Scientist: How does a binder grip a helical surface of small residues and exposed hydrophobic side chains, with arginines alongside? That is the problem posed by this site on the TadE-like domain-containing protein from Polymorphobacter multimanifer. Our binder is a nanobody, numbered sequentially rather than by an antibody scheme.

Target: MMLFLTGTIQYGFMMFTYNSMLTAARAGARFAALGGANNAAVTTMVQGLLPGWVAPGDIEVTSSVVNGNQVRVNVTIPASASTVLRFGPMPETLRADVVMLQES

Starting nanobody: QVQLQESGGGLVQPGGSLRLSCAASGSISSFDIMGWYRQAPGKQRELVAAILSNGVTWYADSVKGRFTISRDNAKNTVYLQMNSLKPEDTAVYYCTAFSEARGGLYWGQGTQVTVSS

Here is the predicted structure of the unmutated complex.
Amino acid sequence: MMLFLTGTIQYGFMMFTYNSMLTAARAGARFAALGGANNAAVTTMVQGLLPGWVAPGDIEVTSSVVNGNQVRVNVTIPASASTVLRFGPMPETLRADVVMLQES
Amino acid sequence: QVQLQESGGGLVQPGGSLRLSCAASGSISSFDIMGWYRQAPGKQRELVAAILSNGVTWYADSVKGRFTISRDNAKNTVYLQMNSLKPEDTAVYYCTAFSEARGGLYWGQGTQVTVSS
């Protein structure tokens, strides 16, 4: 009973963290797609939108223009940073990747 | 639905100061990021400053040390204090806000700031 409840709670933290990464990546991409928001701005936005249990040093953010007219924002953390408990094998990282058309 | 209304723009001499305000029709505590963009004629939009829900701020290099972003949740208002204004700061300033829960990005109509002798 206690292991199932603990496992459910930990996967809830992982899913909440991942959903926050998607929100953060979308926010960063929206601001970058408008122009004038550089990698430092996007990184600050993403780091501020992730839950407090994710250490800032674990958060990798890239923001780049791809195909000449698209903004790509990638947010990557170690999967262990998204949860307190580990249940067997996990991916090494969680990634959120968002692409938006750049506005002129 | 949220509406953002900017105010406080105008004509000011170089070295002067202005304080822009952005009043929201709803609670600003529901926004993940609020900020200010500016756009001068013939130039691309530039993110000037942003403030996150946790109080963290970001500033463009062109305005660091001169501009300060802040918010007052009780008044549902975000401010941009602009000091030591230069002619290069002349632009339309737009308030922006982002909330995933409220459907993304919101803009105001803009307020003109002109820095000229």
């Amino acid at each position: 009973m206690m292991l199932f409840l603990t496992g459910t709670i930990q996967y809830g933290f992982m899913m909440f963290t991942y959903n926050s990464m998607l929100t953060a990546a979308r926010a960063g991409a929206r601001f970058a797609a408008l122009g004038g928001a550089n990698n430092a701005a996007v990184t600050t936005m993403v780091q501020g939108l992730l839950p407090g249990w994710v250490a800032p040093g674990d958060i990798e953010v890239t923001s780049s223009v791809v195909n000449g007219n698209q903004v790509r924002v990638n947010v990557t953390i170690p999967a262990s940073a998204s949860t307190v408990l580990r249940f067997g094998p996990m991916p090494e990282t969680l990634r959120a990747d968002v692409v938006m058309l750049q506005e002129s | 639905q949220v509406q953002l209304q900017e105010s406080g723009g105008g004509l000011v001499q170089p070295g002067g100061s202005l304080r822009l305000s952005c009043a929201a029709s709803g609670s600003i505590s529901s926004f993940d990021i609020m900020g200010w963009y500016r756009q001068a004629p013939g130039k691309q939009r530039e993110l000037v400053a942003a403030i996150l829900s946790n109080g963290v701020t970001w500033y463009a290099d062109s305005v660091k040390g001169r501009f300060t972003i802040s918010r007052d949740n009780a008044k549902n208002t975000v401010y941009l204090q602009m000091n030591s204004l230069k002619p290069e700061d002349t632009a339309v300033y737009y308030c922006t806000a982002f909330s995933e829960a409220r459907g993304g990005l919101y803009w105001g109509q803009g307020t003109q700031v002109t820095v000229s002798s």

Colleague: Every structure and binding effect here is computed, not measured. In the starting model, the nanobody's CDR3 meets the target's R26, A27, R30, F31 and L34, while CDR2 covers its A41, T44, M45 and G48. CDR1 and framework residues also gather around the target's F31.

Scientist: Is the I33V+F98I+E100D design a weaker or stronger partner for the target?

Colleague: Weaker, the prediction says. In CDR1, I33 touches the target's F31, M45 and L49, but valine reaches only F31. In CDR3, I98 loses the target's A27, and D100 merely grazes R26, where glutamate makes a salt bridge. The nanobody's Y37 and L105 also lose hold of the target's F31. Shorter reach seems costly, though no single swap can be blamed. The starting design remains our baseline, the best so far.

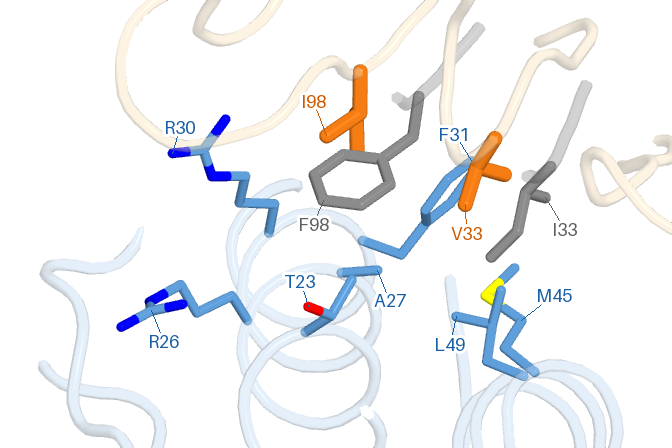
F98I and I33V near the target's A27, R30, F31, M45 and L49, with old side chains gray, new ones orange and target residues blue. Here and below, any dashes link polar atoms that lie close in one sampled model; the text goes by what most predictions agree on, which may be fewer bonds.

Scientist: Does W58N help or hurt?

Colleague: It hurts badly in the prediction. W58, in CDR2, rests on the target's A41 and T44, and with asparagine the model finds no reliable binding arrangement. A small polar group probably cannot replace a broad ring over these short side chains. W58 stays.

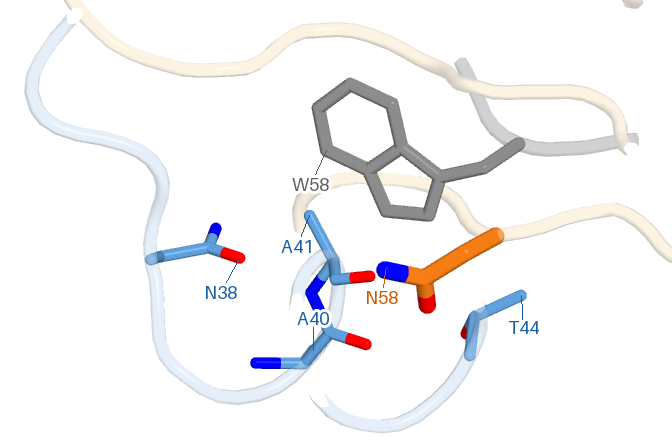
W58N beside the target's N38, A40, A41 and T44.

Scientist: Is the nanobody a worse binder after I33M than the baseline is?

Colleague: Yes, it is predicted to bind far worse. The complex becomes too uncertain to read new contacts from. Methionine is hydrophobic too, so I infer that isoleucine's branched shape matters among the target's F31, M45 and L49. We keep I33.

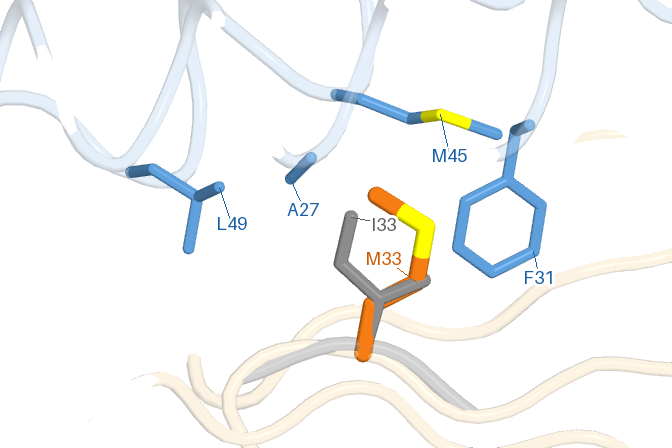
I33M, laid onto the earlier design's pose, with the target's A27, F31, M45 and L49.

Scientist: If the baseline acquires L52M, which way would binding move?

Colleague: Upward, by the prediction. Leucine at this CDR2 position touches the target's M45 and G48, and methionine adds T44 and L49. The nanobody's N54 also settles against the target's G48, and its L105 against R30. A longer, flexible chain plausibly spreads better along this helix. M52 joins the baseline.

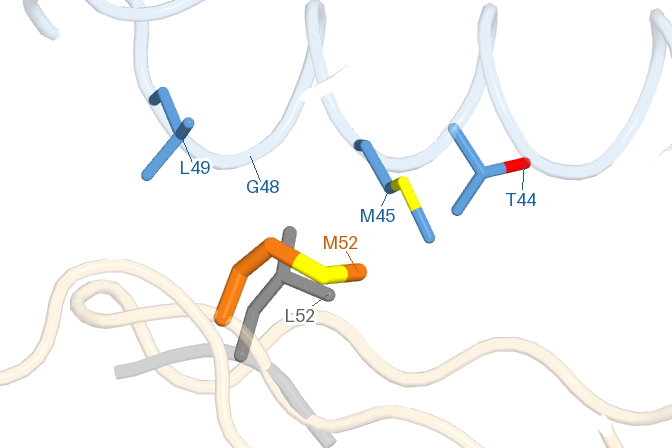
L52M against the target's T44, M45, G48 and L49.

Scientist: Does N54T make a weaker or stronger partner?

Colleague: Stronger, the model suggests. Both residues, in CDR2, hydrogen-bond to the backbone of the target's G48, and threonine gains no contact, so the contacts don't explain it. Perhaps a compact hydroxyl side chain makes that bond more comfortably. T54 is carried forward.

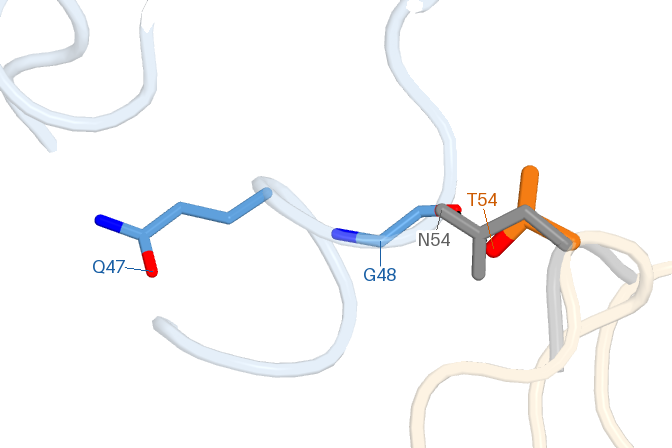
N54T beside the target's Q47 and G48.

Scientist: Does D32N+T96I+F98Y help or hurt?

Colleague: It is predicted to help. In CDR1, D32 only brushes the target's T23 and L49, whereas N32 sits against L49. In CDR3, I96 keeps threonine's contact with the target's F31, and Y98 keeps phenylalanine's with A27, R30 and F31. Shedding charge or polarity beside hydrophobic residues could be useful, but the credit belongs to the set. All three enter the baseline.

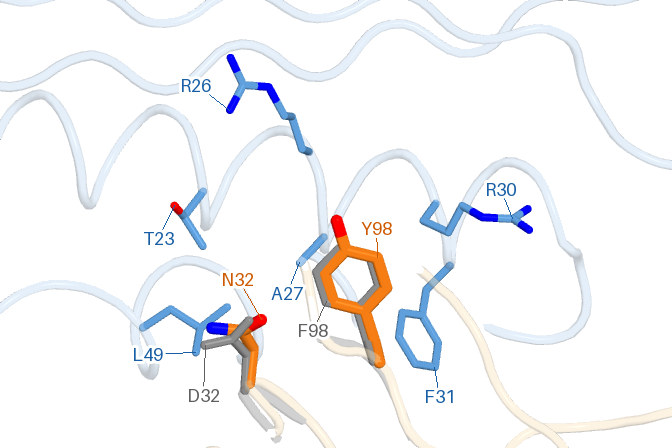
F98Y and D32N with the target's T23, R26, A27, R30, F31 and L49.

Scientist: Is binding worse after V56I?

Colleague: Yes, far worse in the prediction. Valine and isoleucine at this CDR2 position both lie against the target's G48, so the contacts offer no explanation for so large a drop. V56 stays.

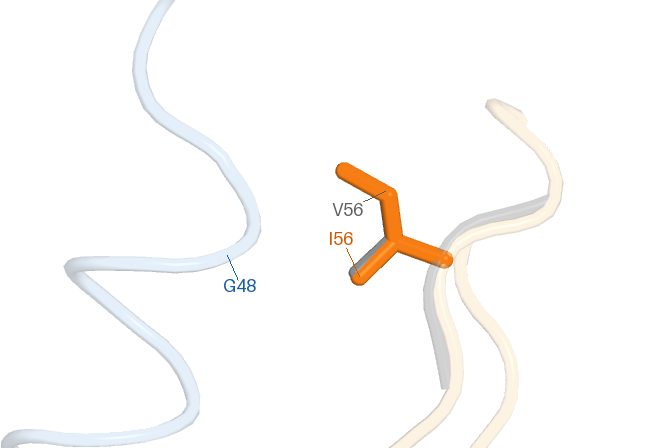
V56I at the target's G48, with the old binder laid onto the new pose.

Scientist: Suppose the baseline takes N32L. Where does binding go?

Colleague: Probably nowhere; the prediction stays flat. Leucine touches the target's L49 just as asparagine does, while the nanobody's E100 shifts its packing from the target's T23 to R26. Extra hydrophobicity apparently buys nothing here, so we retain N32.

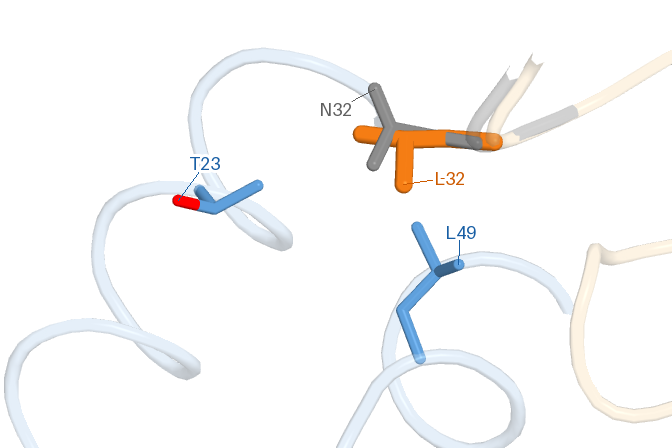
N32L near the target's T23 and L49.

Scientist: Is the N32D+M52L+T54N design a weaker or stronger partner?

Colleague: Much weaker, as modelled. These swaps restore three starting residues. D32 barely reaches the target's L49, L52 gives up T44 and L49, and N54 keeps its hydrogen bond to G48 but no longer nestles against it. The nanobody's V56 also leaves G48, and its Y37 loses a hydrogen bond to the target's G35 backbone. Evidently I96 and Y98 cannot sustain the predicted gains on their own. The baseline stands.

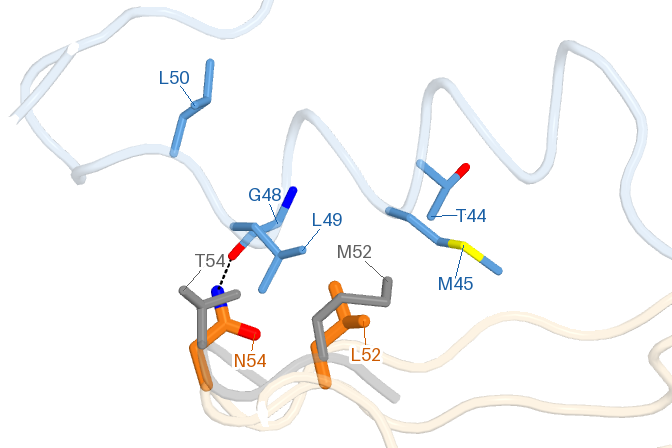
M52L and T54N with the target's T44, M45, G48, L49 and L50.

Scientist: Does W58Y help or hurt?

Colleague: Neither, by the prediction. Tyrosine covers the target's A41 and T44 as tryptophan does, which suggests that a smaller aromatic ring is enough. With no gain, W58 remains.

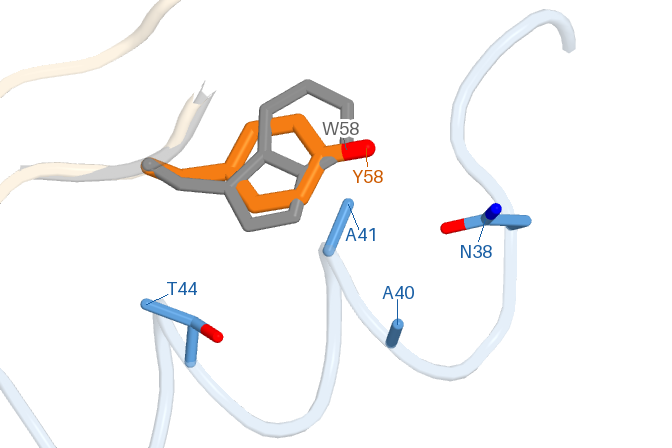
W58Y beside the target's N38, A40, A41 and T44.

Scientist: Is the nanobody a worse binder with L105D?

Colleague: No, predicted binding is about the same. L105, in CDR3, contacts the target's R30, F31 and L34. Aspartate keeps only R30, but forms a salt bridge with it. In the framework, L47 picks up the target's F31 while Y37 loses L34. The charge pair may offset the lost hydrophobic contact. We keep L105.

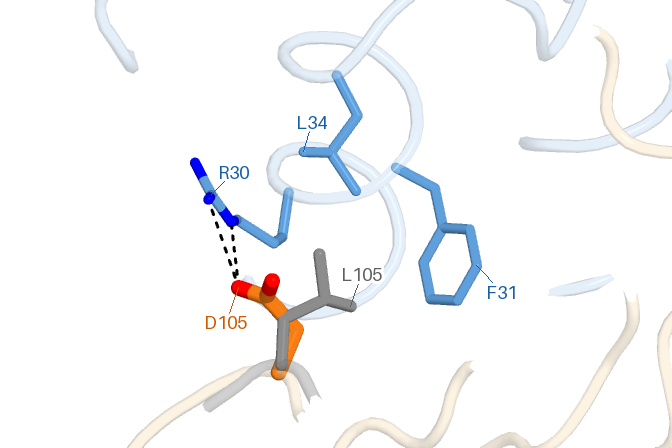
L105D with the target's R30, F31 and L34.

Scientist: And if the baseline acquires L105F, which way does binding move?

Colleague: It is expected to stay level. Phenylalanine meets the same target residues as leucine, R30, F31 and L34. This position seems to accept quite different chemistries without rewarding the changes, and leucine stays.

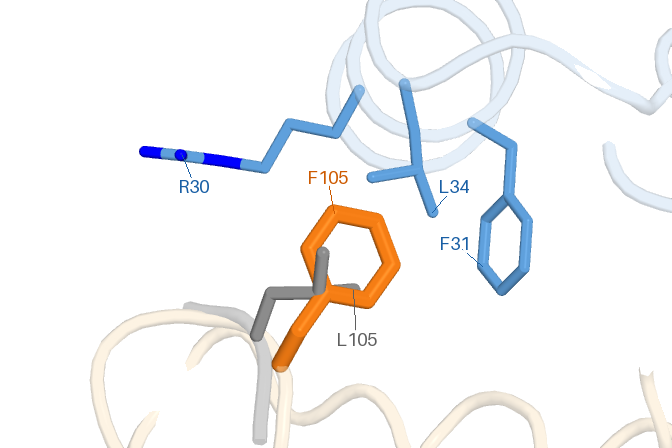
L105F with the target's R30, F31 and L34.

Scientist: Does V56F give a weaker or stronger partner?

Colleague: Apparently neither, in the model. The ring keeps valine's contact with the target's G48 and adds Q47, and the nanobody's L47 gains the target's F31. More contacts need not mean better predicted binding. Since phenylalanine is tolerated, bulk alone cannot explain the isoleucine result. V56 is retained.

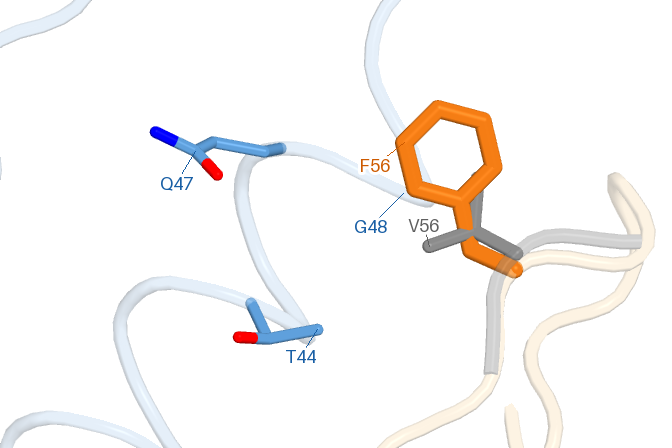
V56F near the target's T44, Q47 and G48.

Scientist: Does Y98K help or hurt?

Colleague: The prediction is that it hurts severely. Tyrosine lies across the target's A27, R30 and F31, while lysine yields no trustworthy model of the complex. It removes the ring and brings positive charge near the target's R26 and R30, and either could be responsible. Y98 stays.

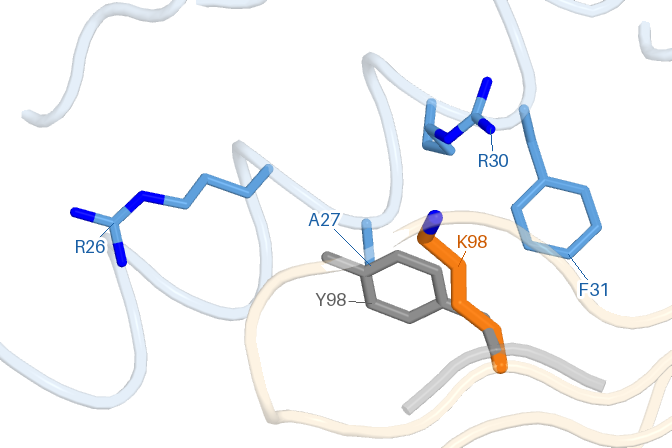
Y98K, laid onto the earlier design's pose, with the target's R26, A27, R30 and F31.

Scientist: Is binding worse after W58F?

Colleague: No, it is computed to be about the same. Phenylalanine retains the target's A41 and T44 and also touches A40. All three aromatics serve here, unlike asparagine, so the flat surface probably matters more than any polar atom on the ring. The baseline keeps W58.

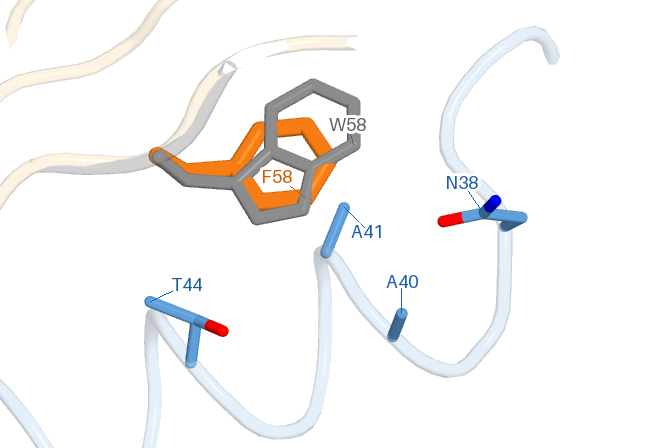
W58F beside the target's N38, A40, A41 and T44.

Scientist: Where would binding move with T54S?

Colleague: Most likely nowhere, according to the model. Serine preserves the hydrogen bond to the target's G48 backbone but loses threonine's packing there, and the framework's R45 gains a salt bridge to the target's E103. Threonine's methyl group looks dispensable, though the baseline is unchanged.

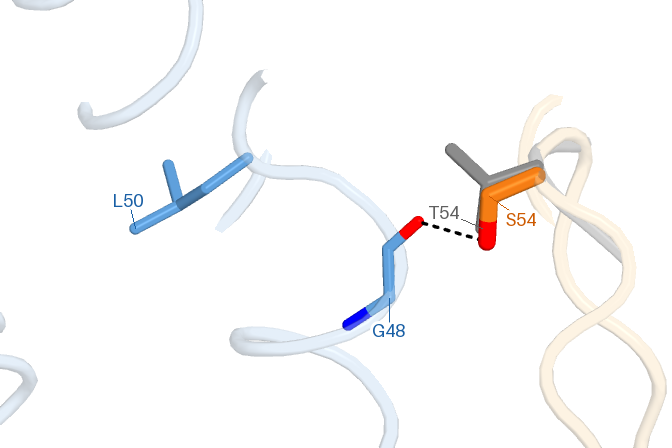
T54S near the target's G48 and L50.

Scientist: Which design is best overall?

Colleague: The one carrying D32N+L52M+N54T+T96I+F98Y. It is predicted to bind far better than the start, and its interface is modelled with confidence.

Final nanobody: QVQLQESGGGLVQPGGSLRLSCAASGSISSFNIMGWYRQAPGKQRELVAAIMSTGVTWYADSVKGRFTISRDNAKNTVYLQMNSLKPEDTAVYYCIAYSEARGGLYWGQGTQVTVSS

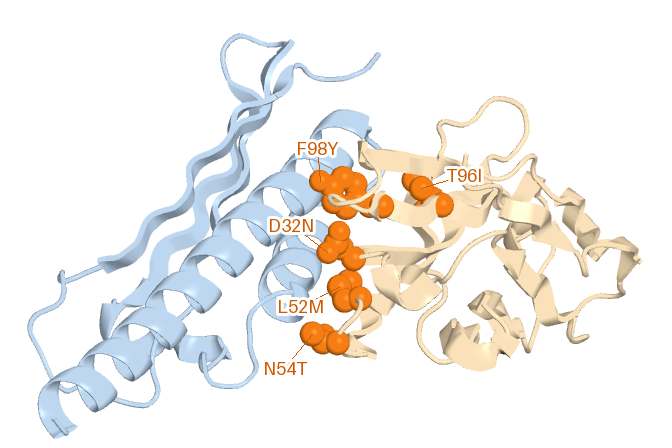
The whole final complex, with the target pale blue, the binder pale orange and side chains that differ from the start as orange spheres.

Scientist: So what does this target want from a binder?

Colleague: The predictions favor enclosing the target's F31 with the nanobody's I33, Y37, I96 and an aromatic at 98, while framework Y37 and W107 cover the target's L34. Along the target's helix from A41 to L49, they favor methionine at binder position 52, a small hydroxyl residue at 54 to bond with the G48 backbone, and an aromatic at 58. The best design also has a neutral residue at 32 and pairs its E100 with the target's R26, though those preferences rest on combined swaps. Binder position 105 is permissive, and 56 accepts valine or phenylalanine.

The predictions argue against methionine at binder position 33, isoleucine at 56, asparagine at 58 and lysine at 98, and against shortening 33, 98 and 100 together.